# Side-chain replacements in a minibinder against an Actinokineospora MarR family regulator

The binder covered two helical stretches and an adjoining loop on its target, a MarR family DNA-binding transcriptional regulator from Actinokineospora. All structures and outcomes here were computed, and none was confirmed by experiment.

Target sequence: MTTQSPVRAHDTTTTPVPTACGTDPDAGVNTAVVAAVVDLQVALRQFDEWYAAARDLHPIDLRAVIVVGCHHRTENRYPTPSLVAARLCLTTSSATSLIARLTATGLLQRVRDDRDRRLVRVELTDTGWALLADHHVRLGGFLPRGGLSGPFAEWLAAVTAGIRGDHRPDTLAPTGPTTGHDDTGPGAGR

Starting 85-residue binder: MSSDLSPEEQERELRRIRAQVAEIEALDTSGFTAAEAGAQLRVIFLFDRYVRAYGDGEITDETRDETKRSIDAFYAVREARLRAQ

The two are predicted to dock like this:
């Protein structure tokens, strides 16, 4: 039984990087970059688990503080409870319960929108900001000194925006195509 | 709902606020309380949002005002700490 499945037939890994292809966009480079991003995601998740455990925080409480605080950096308005739910991948009821608990423990607060008082938005308290700042300091301790942080930060922001724009749960068809009409908002004064 | 400021005034305000934020970012943080560290981060995050709104051509009156209030809040926290020394 010399079943020599010719596994080696595709083992011509000695196939050199084609010289002509070495000047075009390299699919292998894109694969390496994606792998590095995924590795970073795993490491960041582990860091947040350790960070929360060291402070007797539930990991979801920490994630909520991060979501609310970082939203202030990337969006022009404080997040709604619905947006917090979407970012945390929670049902609306679960997010409402979480926000209520974090409000009671002093990390979050509800605020009325100055322009539309029917809207409730979620903001960090001073204690929530202090927690987020400490988290930033601890994570920042792992950053290499003297790196190319500006262009790298812009690259990360672009990746983040792409992920959020294509498959955000709250951008799926609202209650179905066009039935809600909010998505097609005919308002000329938007 | 247009901006209260002309385009030239908007650019001037952005430069002024950028300088204030740069001063806050440059402070030696080794003696910061948790409240100071949190207030500083809030300034940085709100300023980032303000700059983005400006660069995207959005009306910036609200984000500018929130940034200015966060700067005032930071200095209030810092002054309270320095008086308690």
């Amino acid at each position: 039984m010399t079943t020599q499945s010719p596994v080696r037939a595709h083992d011509t890994t000695t196939t050199p990087v084609p010289t002509a292809c070495g000047t075009d966009p390299d699919a292998g480079v894109n694969t390496a970059v994606v792998a590095a991003v995924v590795d970073l995601q795993v490491a960041l998740r582990q860091f947040d688990e350790w960070y929360a455990a060291a402070r007797d925080l539930h990991p979801i409480d920490l994630r909520a503080v991060i979501v609310v605080g970082c939203h202030h950096r990337t969006e022009n308005r404080y997040p709604t409870p619905s947006l917090v739910a979407a970012r945390l991948c929670l049902t609306t009821s679960s997010a409402t319960s979480l926000i209520a608990r974090l409000t009671a423990t002093g990390l979050l607060q509800r605020v009325r929108d100055d322009r539309d008082r029917r809207l409730v938005r979620v903001e960090l308290t001073d204690t929530g900001w202090a927690l987020l700042a400490d988290h930033h300091v601890r994570l920042g301790g792992f950053l290499p000194r003297g790196g190319l942080s500006g262009p790298f930060a812009e690259w990360l922001a672009a990746v983040t925006a792409g992920i959020r724009g294509d498959h955000r749960p709250d951008t799926l068809a609202p209650t179905g195509p066009t039935t809600g009409h909010d998505d097609t908002g005919p308002g000329a004064g938007r | 709902m247009s901006s209260d400021l002309s385009p030239e005034e908007q650019e001037r305000e952005l430069r002024r606020i950028r300088a204030q934020v740069a001063e806050i970012e440059a402070l030696d943080t080794s003696g910061f309380t948790a409240a100071e560290a949190g207030a500083q981060l809030r300034v940085i995050f709100l300023f980032d949002r303000y700059v983005r709104a400006y660069g995207d051509g959005e009306i910036t009156d609200e984000t500018r005002d929130e940034t200015k209030r966060s700067i005032d809040a930071f200095y209030a926290v810092r002054e309270a700490r320095l008086r308690a020394q």

Binder helix 2 supplied most of the initial contacts. Its L41, R42 and F45 met a largely nonpolar target patch around W129, while its R49 and R52 faced the polar stretch from target R73 to N76. Each variant was compared with its parent, the best design up to that point.

## 1. L41N, F45H, L46A and E62D

With L41N, F45H and L46A in helix 2 and E62D in helix 3, the modelled interface deteriorated sharply. No reliable binding arrangement emerged, and the parent was kept.

Binder L41 had rested against target W129, L132, A133 and H136, and binder F45 against target G69, C70, R73, W129 and H136. More polar side chains probably suited this patch poorly, although no replacement was isolated. Binder L46 had only grazed target H72, and binder E62 had sat near the similarly charged target D114.

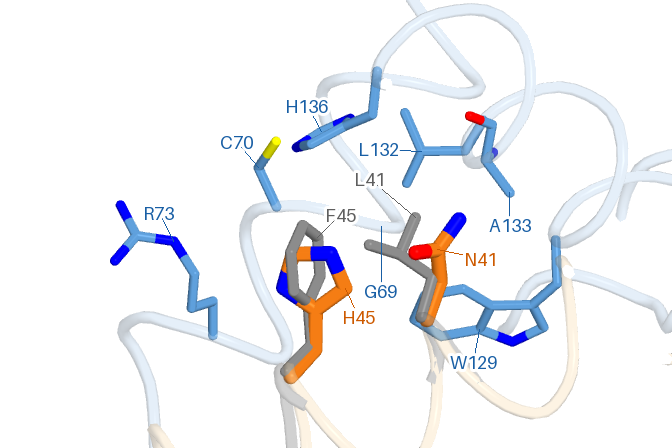
F45H and L41N overlaid on the parent pose near target R73, W129, L132 and H136, with old side chains gray, new ones orange and target residues blue. Here and below, any dashes link polar atoms that lie close in one sampled model; a bond that most other predictions lack is treated as absent in the text.

## 2. A35L and A53M

A35L and A53M, both in helix 2, were predicted to strengthen binding, and this variant became the parent.

Binder L35 lightly touched target D126 and A130, where alanine had made no lasting contact, and binder M53 settled against target N76, which alanine had only brushed. Binder R52 lost an unfavorable approach to target R73 and gained a hydrogen bond to the target T74 backbone, while binder E66 gained one to target Y78. The longer side chains plausibly extended the interface, but their contributions could not be separated.

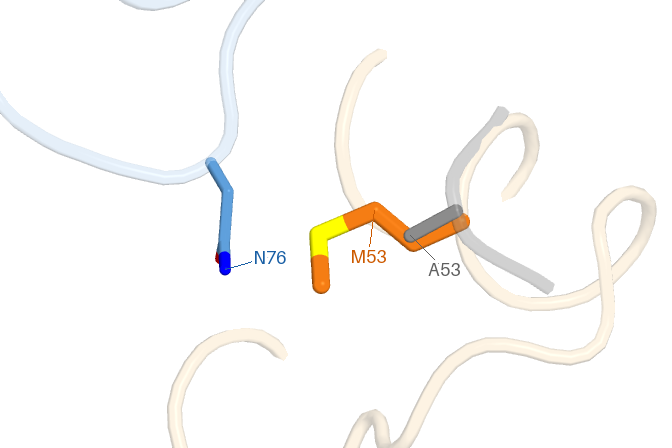
A53M beside target N76.

## 3. R52E and E58P

The variant carrying R52E in helix 2 and E58P in the following loop was expected to be a weaker binder and was set aside.

Binder R52 had lain along target T74 and E75, bonding to the T74 backbone, whereas glutamate only skimmed target R73 and T74. Glutamate cannot donate that hydrogen bond and may have been repelled by target E75. Proline also removed the faint contact of binder E58 with target N76, so either replacement could have contributed.

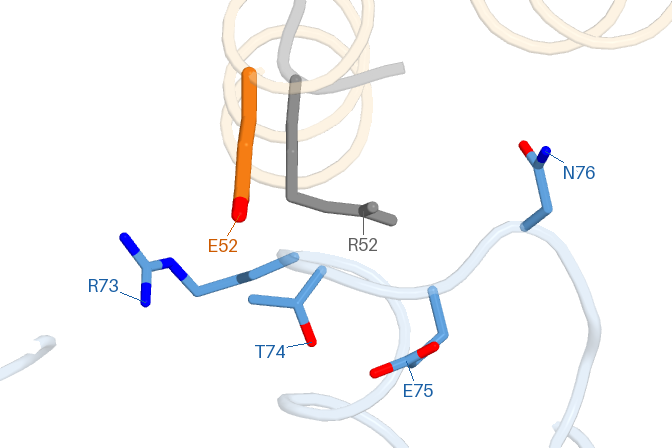
R52E near target R73, T74, E75 and N76.

## 4. L35R and R42T

L35R and R42T in helix 2 made the design far less likely to bind, by the model. The complex could not be predicted with confidence, and the parent stayed.

Binder R42 had leaned on target W129, which a short, branched threonine might not reach. L35R simultaneously put a charge where leucine had lightly met target D126 and A130, leaving the cause unresolved.

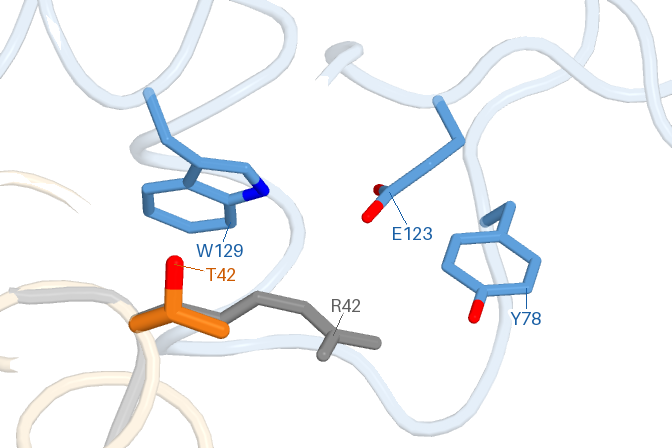
R42T overlaid on the parent pose near target Y78, E123 and W129.

## 5. F45L, R49Y, E58M and E62M

Combining F45L and R49Y in helix 2, E58M in the loop and E62M in helix 3 was predicted to weaken binding greatly. The variant had no dependable placement and was dropped.

It gave up the ring of binder F45 beside target W129 and the flexible, charged binder R49, which had lain against target H72, E75 and N76. Binder E58 had been marginal at target N76. Any benefit from removing the charge of binder E62 near target D114 did not offset the other changes.

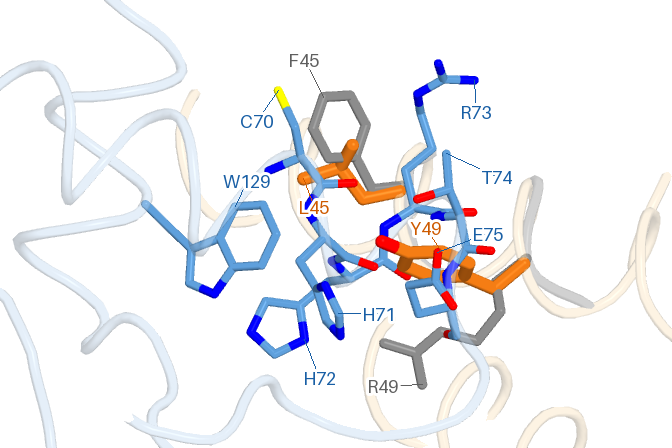
R49Y and F45L overlaid on the parent pose near target H72, R73, E75 and W129.

## 6. D4E, G38A, F47S and R52I

After D4E in the N-terminal loop and G38A, F47S and R52I in helix 2, the modelled interface deteriorated severely, leaving no trustworthy arrangement. The parent was retained.

Isoleucine could not reproduce the bond from binder R52 to the target T74 backbone. Alanine added bulk where binder G38 approached target W129, A130 and A133. Binder D4 and F47 had no consistent target contacts, though F47 may have supported the binder's fold.

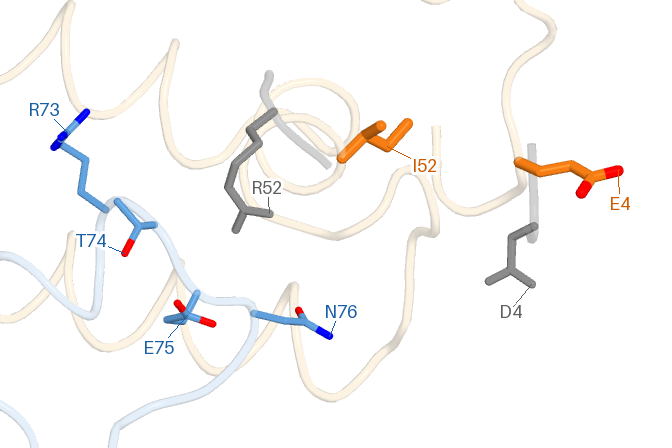
R52I and D4E overlaid on the parent pose, with target R73, T74, E75 and N76.

## 7. A37V

A37V alone, in helix 2, was expected to give a much weaker binder and was not adopted.

Valine pressed against target A133, which alanine had merely grazed, and binder D48 lost contact with target R73. These changes did not clearly explain so large an effect. A branched side chain may have crowded the two helices or destabilized the binder's own.

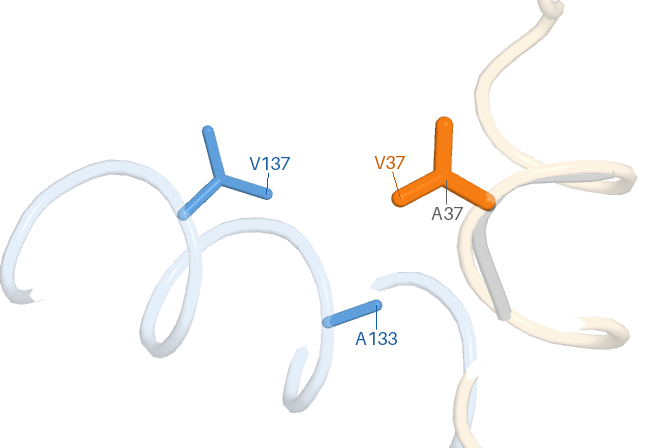
A37V beside target A133 and V137.

## 8. L35N and R52N

The helix 2 pair L35N and R52N was predicted to weaken binding markedly, so the parent remained.

Neither asparagine held a target contact. Binder position 35 lost its light touch on target D126 and A130, and position 52 lost target T74 and E75. Asparagine can donate hydrogen bonds but was probably too short to stand in for arginine, although the replacements were not separated.

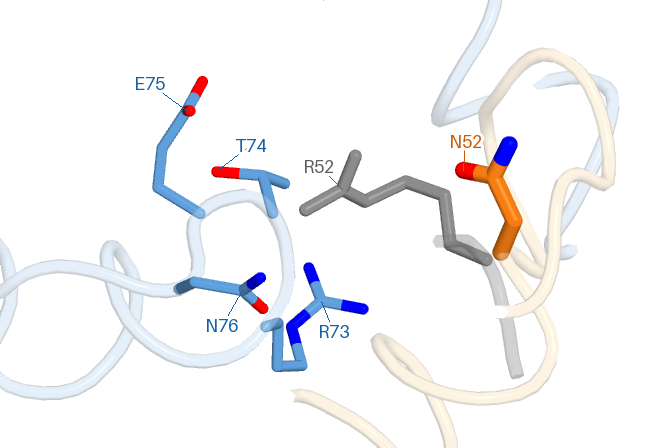
R52N near target R73, T74, E75 and N76.

## 9. G38N

With G38N in helix 2, binding became much less likely, by the model. No credible complex was obtained, and the variant was discarded.

Binder G38 had sat just against target W129, A130 and A133. Having no side chain, glycine probably let the helices approach closely. This isolated replacement suggested there was little room, consistent with the outcome of variant 6, which included G38A.

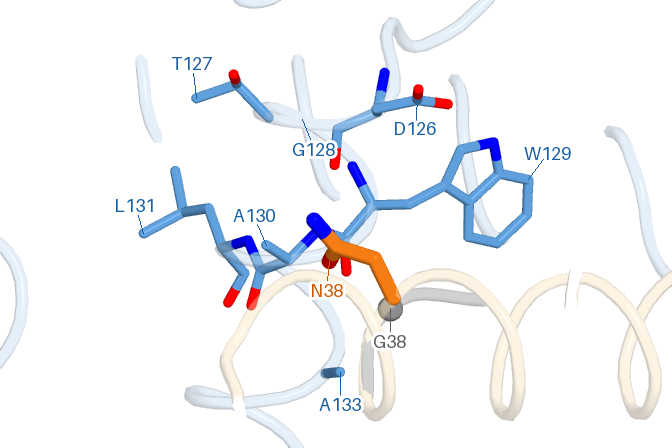
G38N overlaid on the parent pose near target D126, W129, A130 and A133.

## 10. F45L and E66D

The modelled interface deteriorated with F45L in helix 2 and E66D in helix 3, and the parent was kept.

Binder L45 still met target R73 and W129 but no longer reached G69 or H136. Binder D66 preserved the hydrogen bond to target Y78 and also rested against it. Elsewhere, binder D48 and R49 lost contact with target R73 and E75, respectively, and binder R52 lost its bond to the target T74 backbone. The smaller side chain at position 45 was the likelier cause, though it was not isolated.

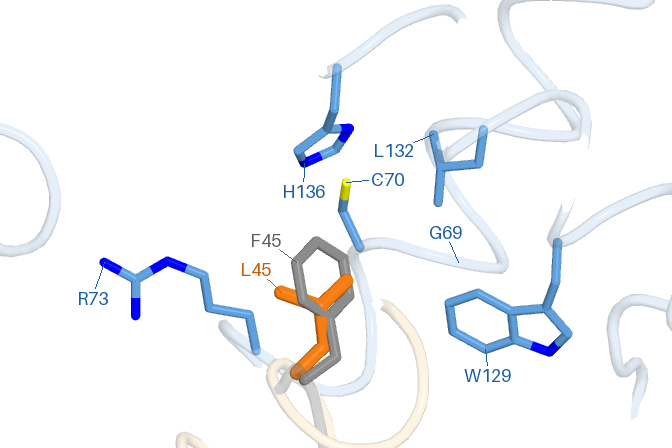
F45L near target G69, R73, W129 and H136.

## 11. R42K

R42K in helix 2 was predicted to strengthen binding and was carried forward in the new parent.

Binder K42 lay against target W129, as arginine had. Both offer a long aliphatic stem and a positive charge, which suit an aromatic face. The contacts did not reveal why lysine was preferred.

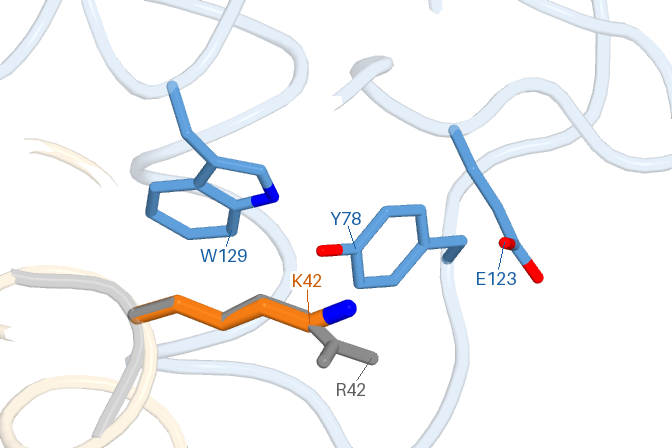
R42K near target Y78, E123 and W129.

## 12. Q20I

Q20I in helix 1 left predicted binding essentially unchanged and was not adopted.

Neither side chain engaged the target. Binder R49 lost its contact and hydrogen bond with target H72, and binder R52 lost a bond to the target R73 backbone, suggesting that these particular interactions could shift at little cost.

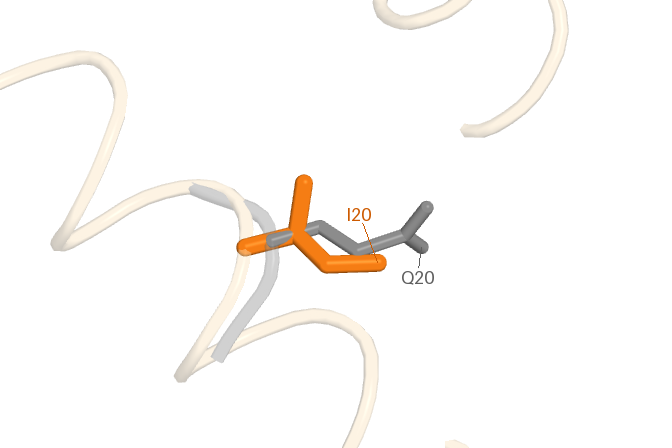
Q20I, with no target residue close enough to be drawn.

## 13. A34P

With A34P in helix 2, the design was about as likely to bind as its parent, by the model, and the parent stayed.

Proline brushed target A130 just as alanine had, and binder D48 lost contact with target R73 without evident penalty. Proline was probably tolerated because it sat near the start of the helix, where a backbone amide hydrogen is not needed.

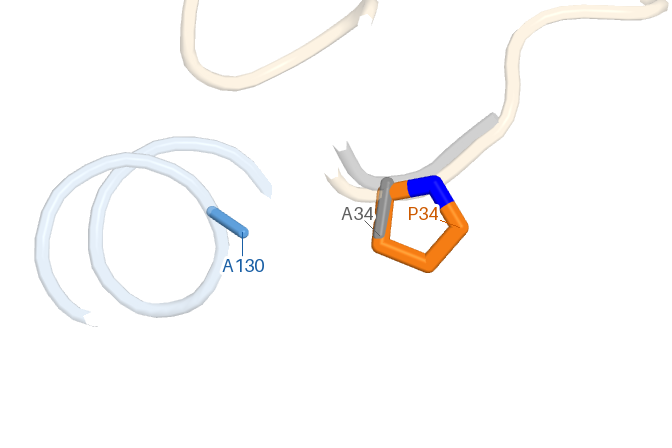
A34P beside target A130.

## 14. L46Y and D48A

L46Y and D48A in helix 2 left the modelled interface about as good as before, and the parent was retained.

Binder Y46 kept leucine's contact with target H72 and added W129. Binder A48 still touched target R73 but could not form aspartate's salt bridge. Binder R49 reached target Y78, binder D56 bonded to target N76, and binder R52 exchanged its backbone bond to target T74 for one to H72. Gains and losses may have cancelled.

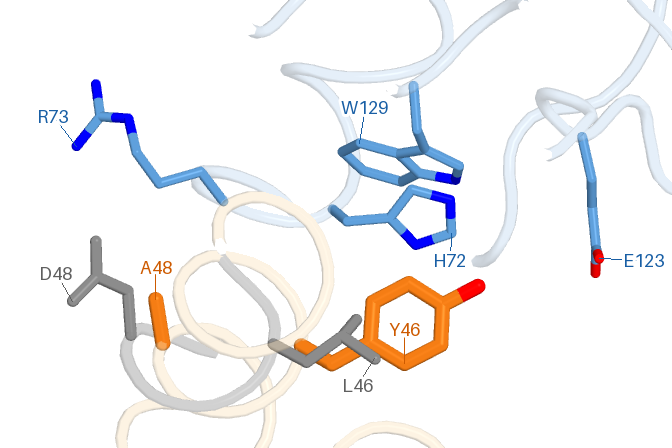
L46Y and D48A near target H72, R73, E123 and W129.

## 15. L41G, K42Y, F45A and R49L

A far weaker binder was expected from L41G, K42Y, F45A and R49L, all in helix 2. Its position on the target was uncertain, and it was dropped.

Shrinking binder L41 and F45 removed much of the nonpolar surface facing target W129 and H136, while tyrosine displaced the lysine beside target W129. Leucine could not supply the hydrogen bonds from binder R49 to target H72 and the N76 backbone. Any of these changes could have mattered.

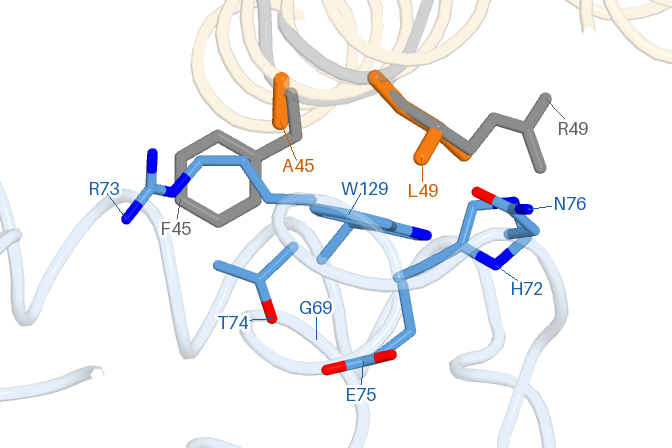
F45A and R49L overlaid on the parent pose near target H72, R73, N76 and W129.

## 16. A34P, L46Y, Y54V and T60A

With A34P, L46Y and Y54V in helix 2 and T60A in the following loop, the modelled interface improved, and all were carried forward.

Binder Y46 rested against target H72 and E123 and hydrogen-bonded to Y78 and E123, which leucine could not do. Binder P34 again grazed target A130, while positions 54 and 60 stayed clear of the target. Binder R52 switched its backbone bond from target T74 to H72, and binder D48 and R49 drew back from target R73 and H72, respectively.

The tyrosine's hydrogen bonds were a plausible source of the gain. However, L46Y had brought neither those bonds nor a net benefit alongside D48A, and Y54V or T60A could have acted indirectly.

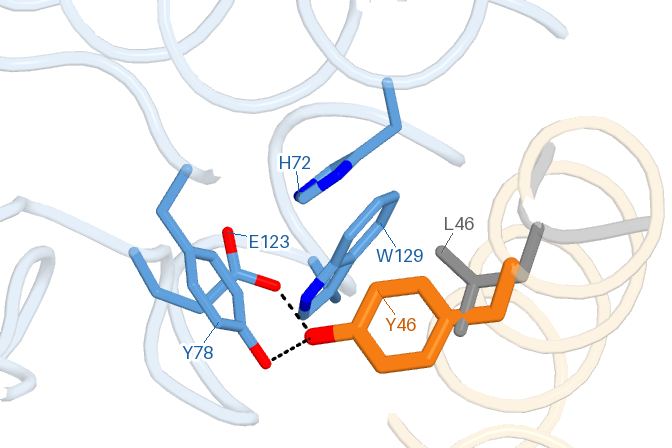
L46Y near target H72, Y78, E123 and W129.

## The resulting design and what the predictions favored

Variant 16 was the best design overall, carrying A34P, A35L, R42K, L46Y, A53M, Y54V and T60A. Its interface was confidently modelled, and it was expected to be a far stronger binder than the starting design.

Final binder sequence: MSSDLSPEEQERELRRIRAQVAEIEALDTSGFTPLEAGAQLKVIFYFDRYVRMVGDGEIADETRDETKRSIDAFYAVREARLRAQ

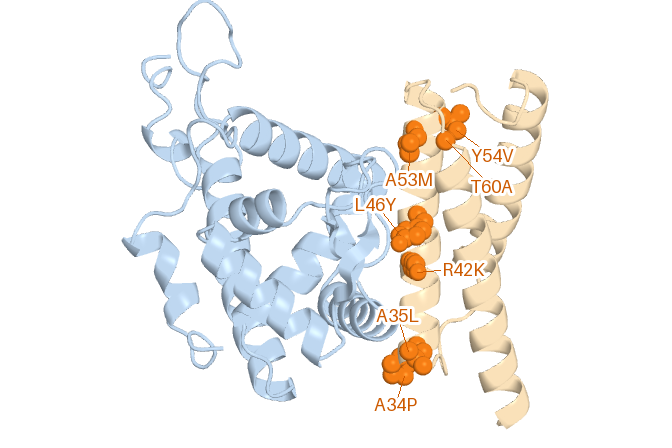
The whole final complex, with the target pale blue, the binder pale orange and side chains that differ from the start as orange spheres.

The predictions favored a nonpolar center, with binder L41 and F45 covering the patch around target W129 and lysine rather than arginine at position 42. Beside it, they favored small residues facing target A133, namely binder A37 and G38.

Along target H72 to N76, the predictions favored long hydrogen-bond donors, binder R49 and R52, although these were only replaced alongside other residues. Binder Y46 bridging target Y78 and E123, L35 against target D126 and M53 against target N76 each arrived in an improved variant, without individual proof. Binder E66 added a hydrogen bond to target Y78.

The clearest thing to avoid was added bulk at binder positions 37 and 38, where single replacements greatly weakened predicted binding. The combined variants also argued against smaller or more polar residues at 41 and 45, and against giving up arginine at 49 or 52.